The binder, a nanobody, covers a patch of helix, loop and strand on a DUF503 domain-containing protein from a Chloroflexota bacterium. Every structure and binding effect described here is computed, not measured.

Target sequence: MVVGTCELIFQLPENHSLKGKRQVSRSIVQQIRNRFNVSVAEVAALDRWQILSIGVTCATNDSRHANEVMSKVVDFAEDHNGGAVLHQHHIEILST

Starting nanobody, numbered sequentially: QVQLVESGGGLVQPGGSLRLSCVASGFTSSSGSMNWFRQAPGKEREFVAGVFRSSGNKYYADSVKGRFTVSRDDAKNTVYLQMNSLKPEDTGVYYCKRYDRELNMALWGQGTQVTVSS

A model of the two together, with the target as the first chain:
């Protein structure tokens, strides 16, 4: 079994509240979930209103496919225009 | 070495215009998403305008729509910000930002000062 993972770190330069952050987070999570066959959630920095950490995972039998899916998720995140700006990402592909 | 260098800032009267440039150098990948931000003293950095990496679509903060135009020259790795009908509230340091897929992180330029006052 191959597991692909991606952590996306966004900055929210115009956000001034946890309510505003939750709205942006829900939007990004739903857009990723709707577009890609992946599991996705906010995974860290829950007390920070100007930083958003989104975790993405997939399970497959092909490490090339896992890497392609995660790379396309990063492409989507880089082009995002919903009040969040991609700052950093990290992809890991794990064979189990 | 990867760099972003902004230029074209200056002092201008209200209603005036400026054109900012951001030149990216040392990047090995093709064009990426390029964005403009600004920061007034004592305030947080705010988004101004951007160009999407894949589609080339442009988007703007509400405060600048109709006054500012972003454009990109991929052959020169340069993004431009045409600022028209400038207001005193547009005063600040203007930064460009580009995401680097080799470093897996955003890079920022040093900024260029824009001052709008009579």
């Amino acid at each position: 079994m191959v597991v692909g993972t991606c952590e996306l770190i966004f900055q929210l330069p115009e956000n001034h509240s946890l309510k505003g952050k939750r709205q942006v987070s829900r939007s990004i999570v739903q857009q990723i979930r709707n577009r890609f066959n992946v599991s996705v959630a906010e995974v860290a920095a829950l007390d920070r209103w100007q930083i958003l950490s989104i975790g993405v995972t997939c399970a497959t039998n092909d490490s090339r496919h896992a890497n392609e899916v995660m790379s396309k998720v990063v492409d989507f995140a880089e082009d995002h225009n919903g009040g969040a700006v991609l700052h950093q990402h990290h992809i890991e592909i794990l064979s189990t | 070495q990867v760099q972003l260098v902004e230029s074209g800032g200056g002092l201008v009267q209200p209603g005036g215009s400026l054109r900012l440039s951001c030149v990216a150098s040392g990047f090995t990948s093709s064009s990426g998403s390029m964005n403009w931000f600004r920061q007034a003293p004592g305030k947080e950095r705010e988004f101004v305008a951007g160009v999407f990496r894949s589609s080339g679509n442009k988007y703007y903060a509400d405060s600048v729509k109709g006054r500012f135009t972003v454009s990109r020259d991929d052959a020169k790795n340069t993004v431009y910000l045409q600022m028209n009908s400038l207001k005193p509230e547009d005063t600040g340091v203007y930064y460009c930002k580009r995401y680097d897929r080799e470093l897996n992180m955003a890079l920022w330029g040093q900024g260029t000062q824009v001052t709008v006052s009579s």

Each variant is built on and compared with the template, the best design so far. Replacements are always in the binder. At the start, its CDR1 and CDR2 loops face target residues E78 to N81, while CDR3 spans the target's helix and its L86 to H89 strand.

What comes of S to H at position 54, R to L at 101 and A to L at 106?

Result: Computed binding goes down. In the template, CDR2's S54 hydrogen-bonds to target D79, while in CDR3, R101 forms salt bridges with target D75 and E78, and A106 pairs backbones with target H87. The variant cannot be placed reliably, but leucine has no charge to offer those acids.

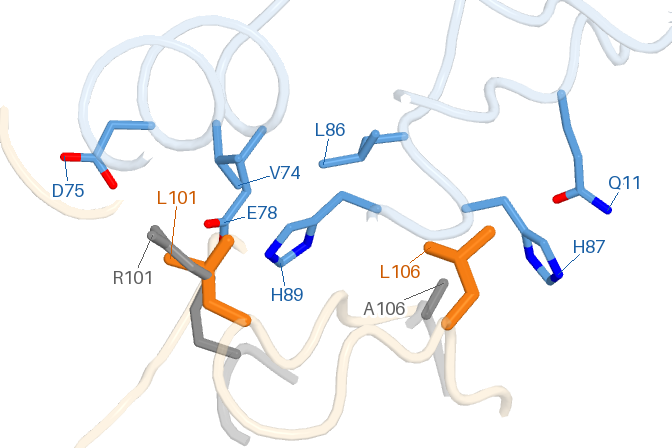
R to L at 101 and A to L at 106, overlaid on the template's pose near target D75, E78 and H87, with old side chains gray, new ones orange and target residues blue. The close-ups each come from a single predicted structure, whose polar contacts are dashed; some don't hold up in repeat predictions, and the text doesn't count them.

What about F to S at position 52, R to G at 53, S to R at 54 and R to S at 101?

Result: This variant ranks lower, and its placement is uncertain. It gives up CDR2's F52, which rests on target D79 to N81, and both arginines that pair with target D75. Losing that packing and charge pairing may contribute.

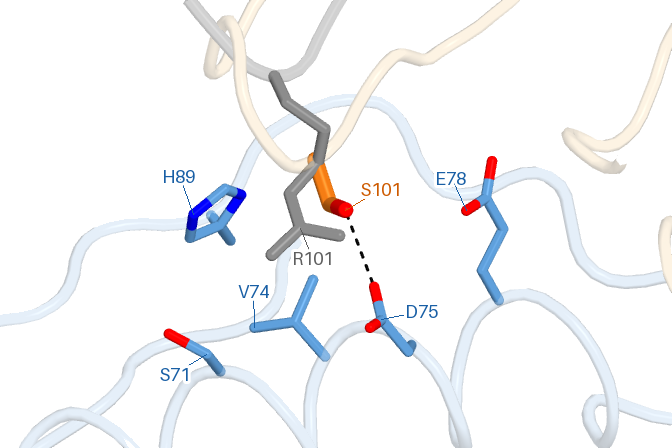
R to S at 101, with target V74, D75 and E78.

How does the design fare with F to E at position 52, S to W at 54 and N to G at 104?

Result: These replacements are predicted to strengthen binding, and the variant becomes the template. E52 hydrogen-bonds to the backbone of target N81, despite lying near the like-charged D79. W54 trades serine's hydrogen bonds for packing against D79. In CDR3, G104 keeps the backbone bond to target H89. Binder N35 also gains a bond to N81, so a better fit around that loop may explain the gain.

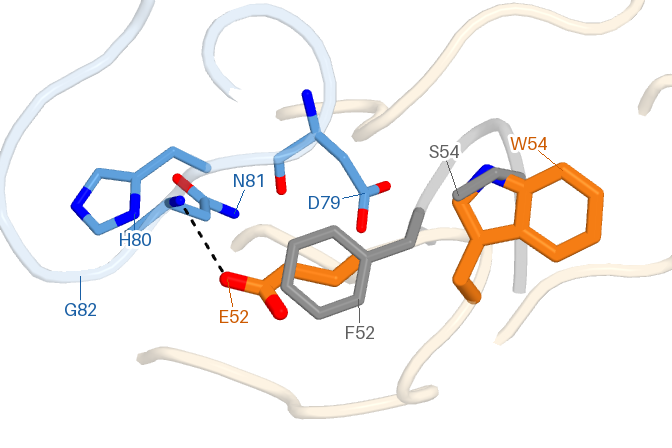
F to E at 52 and S to W at 54, with target D79 to G82.

What follows from G to E at position 32, Y to I at 59 and G to F at 104?

Result: Computed binding falls sharply, with no dependable pose. Both glycines bond to the target through their backbones, G32 of CDR1 to E78 and G104 to H89, so side chains might crowd them. Isoleucine also removes the CDR2 ring lying against target N81 and G82.

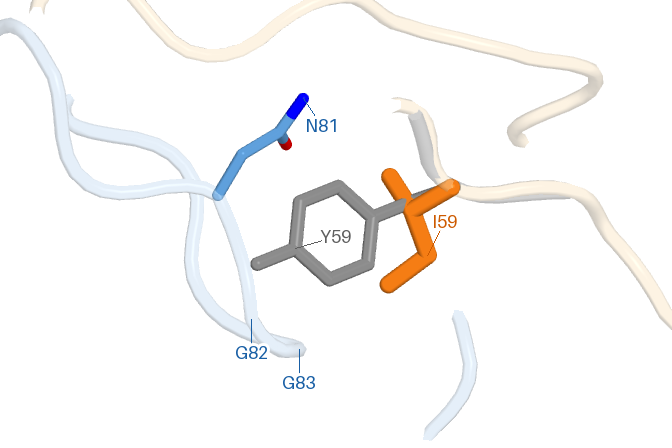
Y to I at 59, overlaid on the template's pose beside target N81 to G83.

And G to A at position 32, E to H at 52 and R to Y at 101?

Result: The variant ranks far lower. Its contacts are uncertain, but it alters the glycine bonded to target E78, the glutamate bonded to target N81 and the arginine paired with target D75 and E78. Tyrosine cannot supply that arginine's charge.

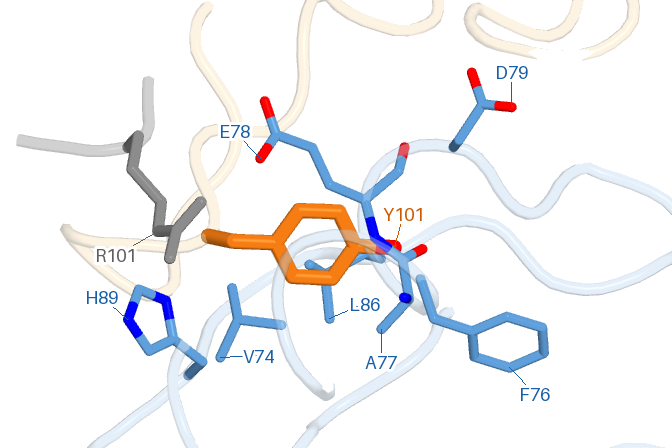
R to Y at 101, overlaid on the template's pose near target V74, E78 and H89.

What happens with R to G at position 53, K to R at 97 and M to V at 105?

Result: The complex is predicted to be much more stable, making this the new template. In CDR3, K97 was bonded to target Q11, whereas R97 lies against target V85 and hydrogen-bonds to the backbone of L86. G53 loses a backbone bond to target D79, and V105 makes no lasting contact where methionine made little. Binder W54 gains contact with target H80. Arginine's hold on the strand is a plausible cause, though it is not tested alone.

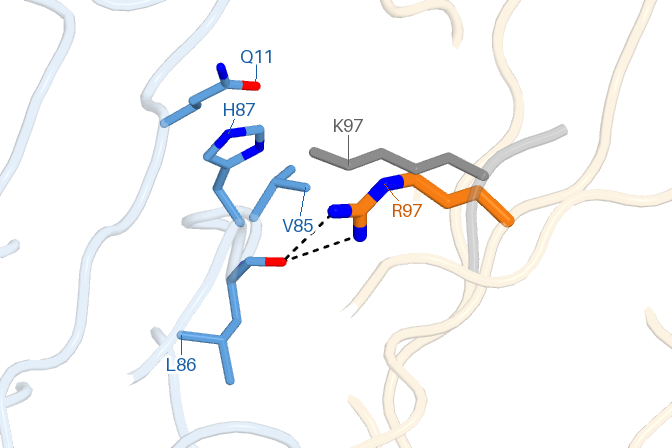
K to R at 97, with target Q11, V85 and L86.

What is the effect of G to S at position 53, Y to S at 59 and G to T at 104?

Result: The predicted weakening of binding is large. S53 gains hydrogen bonds to target D79, T104 meets target H89, and S59 bonds to target N81 instead of covering G82 and G83. Elsewhere, binder S33 loses its bond to N81, and E52 its bond to G82. The new contacts apparently do not repay these losses.

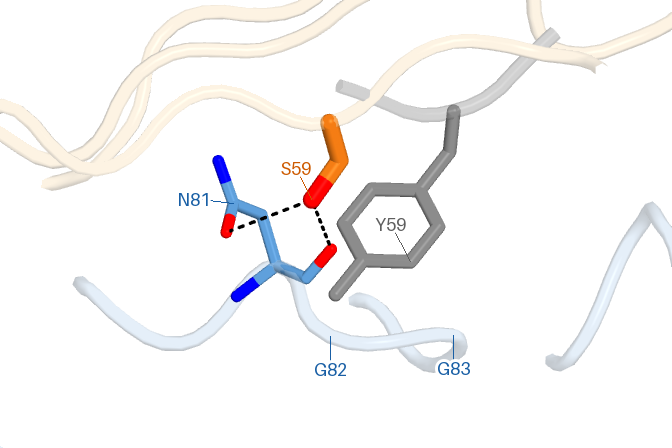
Y to S at 59, with target N81 to G83.

What about G to K at position 32, S to H at 33, G to H at 53 and W to R at 54?

Result: Computed binding drops steeply, and no trustworthy pose emerges. CDR1's small S33 hydrogen-bonds to target E78 and N81 in the template, and W54 covers target D79 and H80. Added positive charge might seem suited to these acids, but the bulkier residues at 32, 33 and 53 may not fit.

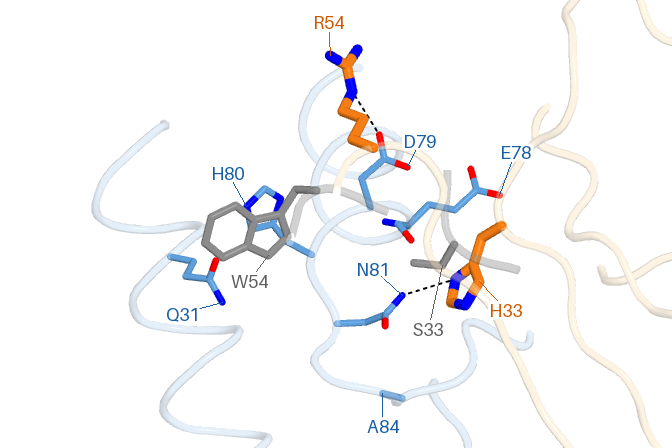
S to H at 33 and W to R at 54, with target E78 to N81.

How do S to N at position 33, N to L at 35 and R to K at 97 play out?

Result: They are predicted to destabilize the complex greatly, and its arrangement is unclear. S33's bonds and R97's hold on target V85 and L86 are both at stake, while CDR1's N35 only grazes V85. Lysine served at 97 in earlier templates, so it need not explain the whole drop.

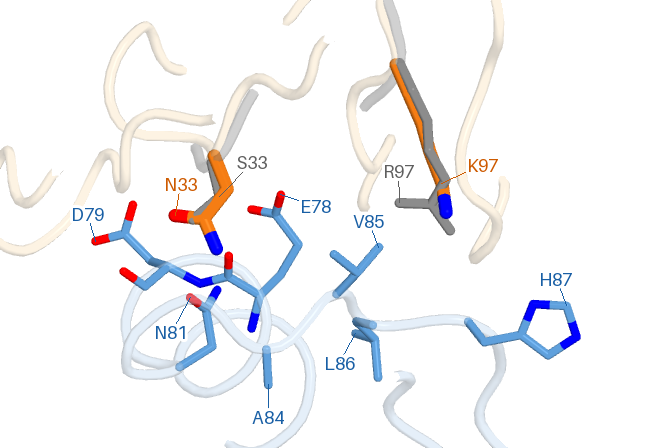
S to N at 33 and R to K at 97, overlaid on the template's pose near target E78, N81 and L86.

What comes of S to R at position 31, Y to Q at 59, R to H at 97 and R to N at 101?

Result: This variant ranks much lower. R31 in CDR1 stays as peripheral as serine was. Q59 keeps target G83 but loses G82, H97 loses the bond to target L86, and N101 has just a hydrogen bond to target D75 in place of a salt bridge and packing. The binder's framework also loses target E14. The shorter side chains probably reach too little of the surface.

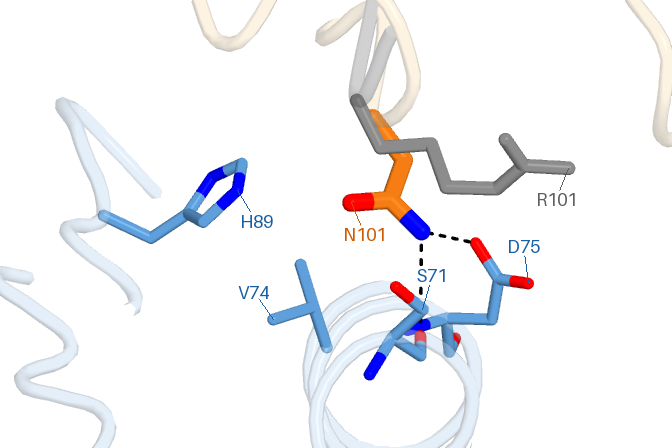
R to N at 101, with target V74 and D75.

And G to H at position 32, W to S at 54 and Y to R at 99?

Result: Computed binding goes far down. H32 meets target D79, and S54 still touches target H80 and bonds to D79's backbone. In CDR3, Y99 lay across target E78 and L86 to H89. R99 gains a salt bridge to target D75 and still bonds to H89, but loses the strand packing, which charge pairing seems not to replace.

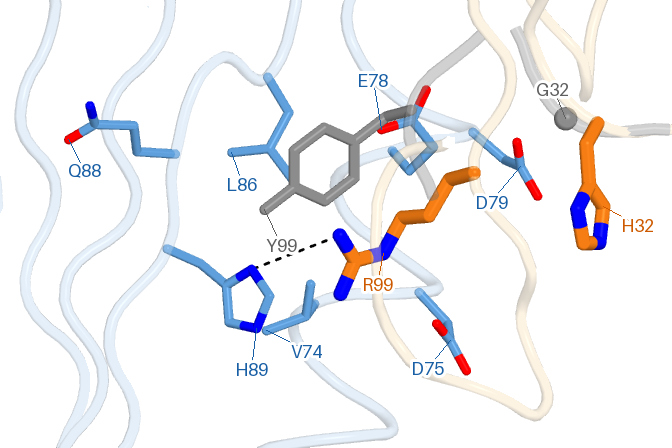
Y to R at 99 and G to H at 32, with target D75, D79 and H89.

What happens with W to L at position 54, Y to F at 59 and Y to L at 99?

Result: Binding is predicted to weaken. L54 keeps contact with target D79 but not H80, while F59 preserves tyrosine's contacts. L99 still touches target E78, L86 and H89 but cannot hydrogen-bond through its side chain. Hydrophobic contact alone appears insufficient here.

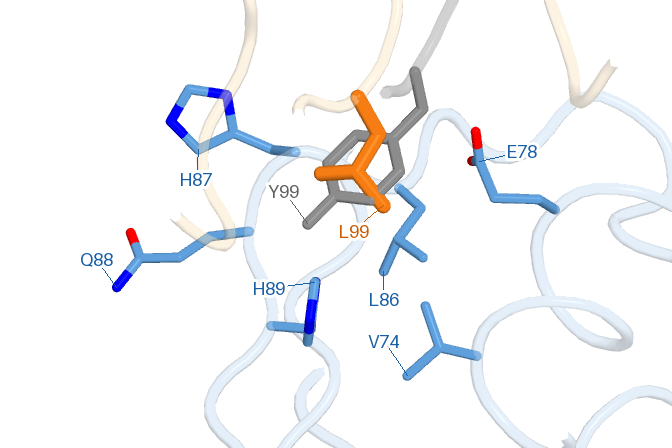
Y to L at 99, with target E78 and L86 to H89.

What follows from G to K at position 53, K to T at 58, L to R at 103 and A to S at 106?

Result: The variant ranks higher and becomes the template. K53 restores a backbone hydrogen bond to target D79. Position 58 in CDR2 and positions 103 and 106 in CDR3 have no lasting target contact before or after. Added positive charge near an acidic patch may help, but the contacts do not clearly explain the gain.

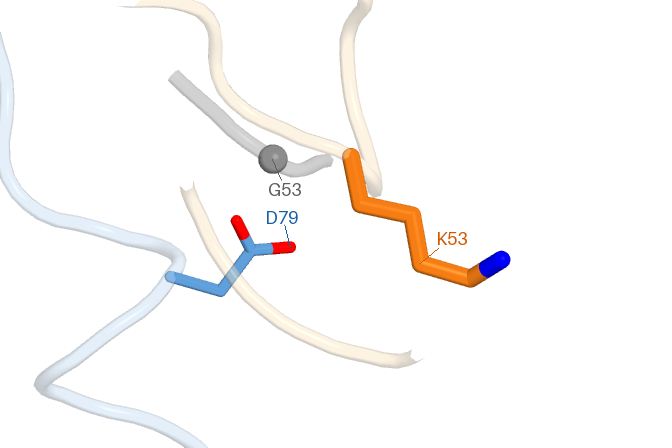
G to K at 53, with target D79.

How does the design fare with Y to F at position 59, Y to H at 99, R to M at 101 and V to Y at 105?

Result: Computed binding declines. F59 and H99 retain much of what the tyrosines did, and Y105 only skims the target's strand. M101 still rests on target V74 and D75 but forms no salt bridge. That loss may matter, as may the loss of bonds from binder S33 and E52 to target N81.

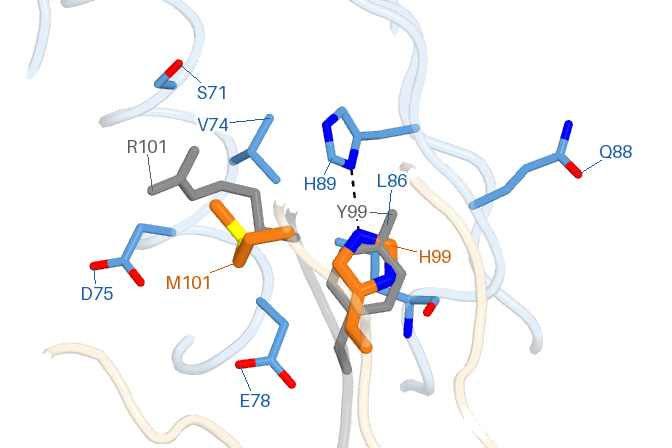
Y to H at 99 and R to M at 101, with target D75, E78 and H89.

What about G to R at position 32, E to D at 52 and Y to F at 99?

Result: The complex is predicted to be far less stable. R32 gains a salt bridge to target E78, but the shorter D52 bonds to the backbone of target H80 instead of N81 and G82, and sits near the like-charged D79. F99 keeps the packing without the hydrogen bonds to target H89. Binder S33 loses bonds too, suggesting a disturbed polar network.

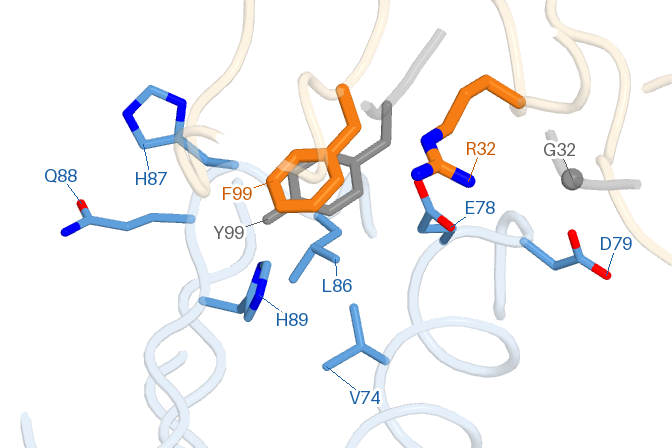
Y to F at 99 and G to R at 32, with target E78, D79 and H89.

What is the effect of N to Y at position 35, Y to N at 59 and Y to S at 99?

Result: The variant ranks far lower and cannot be positioned with confidence. It adds bulk near target V85 and removes the rings covering target G82, G83 and the strand, probably leaving those surfaces poorly matched.

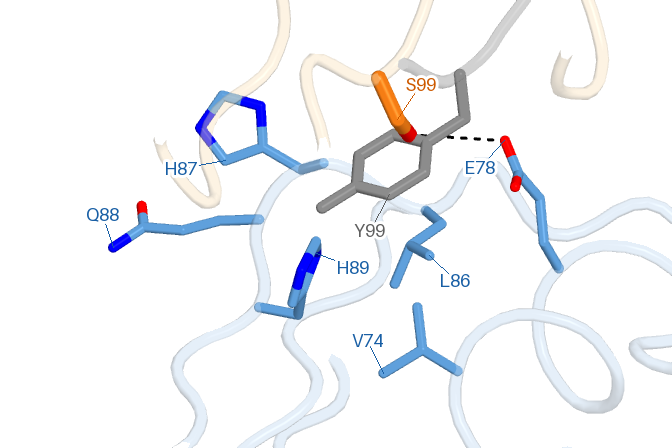
Y to S at 99, with target E78 and L86 to H89.

The best design is the template carrying E52, K53, W54, T58, R97, R103, G104, V105 and S106. It ranks far above the start, and its predicted interface is confident.

Final sequence: QVQLVESGGGLVQPGGSLRLSCVASGFTSSSGSMNWFRQAPGKEREFVAGVEKWSGNTYYADSVKGRFTVSRDDAKNTVYLQMNSLKPEDTGVYYCRRYDRERGVSLWGQGTQVTVSS

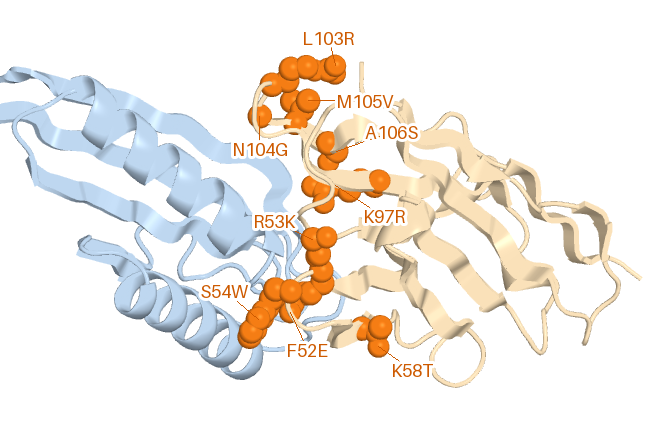
The final complex, with the target pale blue, the binder pale orange and side chains that differ from the start as orange spheres.

What does this target want from a binder? Replacements always come in groups, so single-position preferences are inferences. Along the target's helix and strand, the predictions favor R101 for packing and a salt bridge to D75, Y99 for a broad ring that also hydrogen-bonds to H89, and R97 for reaching the backbone of L86. Around the target's D79 to G83 stretch, they favor a small hydrogen-bonding S33, an E52 long enough to reach the backbone, and aromatic cover from W54 and Y59. Framework residues F47, A61 and D62 extend the interface to the target loop around E14.

The predictions argue against enlarging binder G32 or S33, removing the charge at 101, or giving up tyrosine's ring or hydroxyl at 99. They do not favor new salt bridges or hydrogen bonds that come at the expense of existing packing and backbone bonds.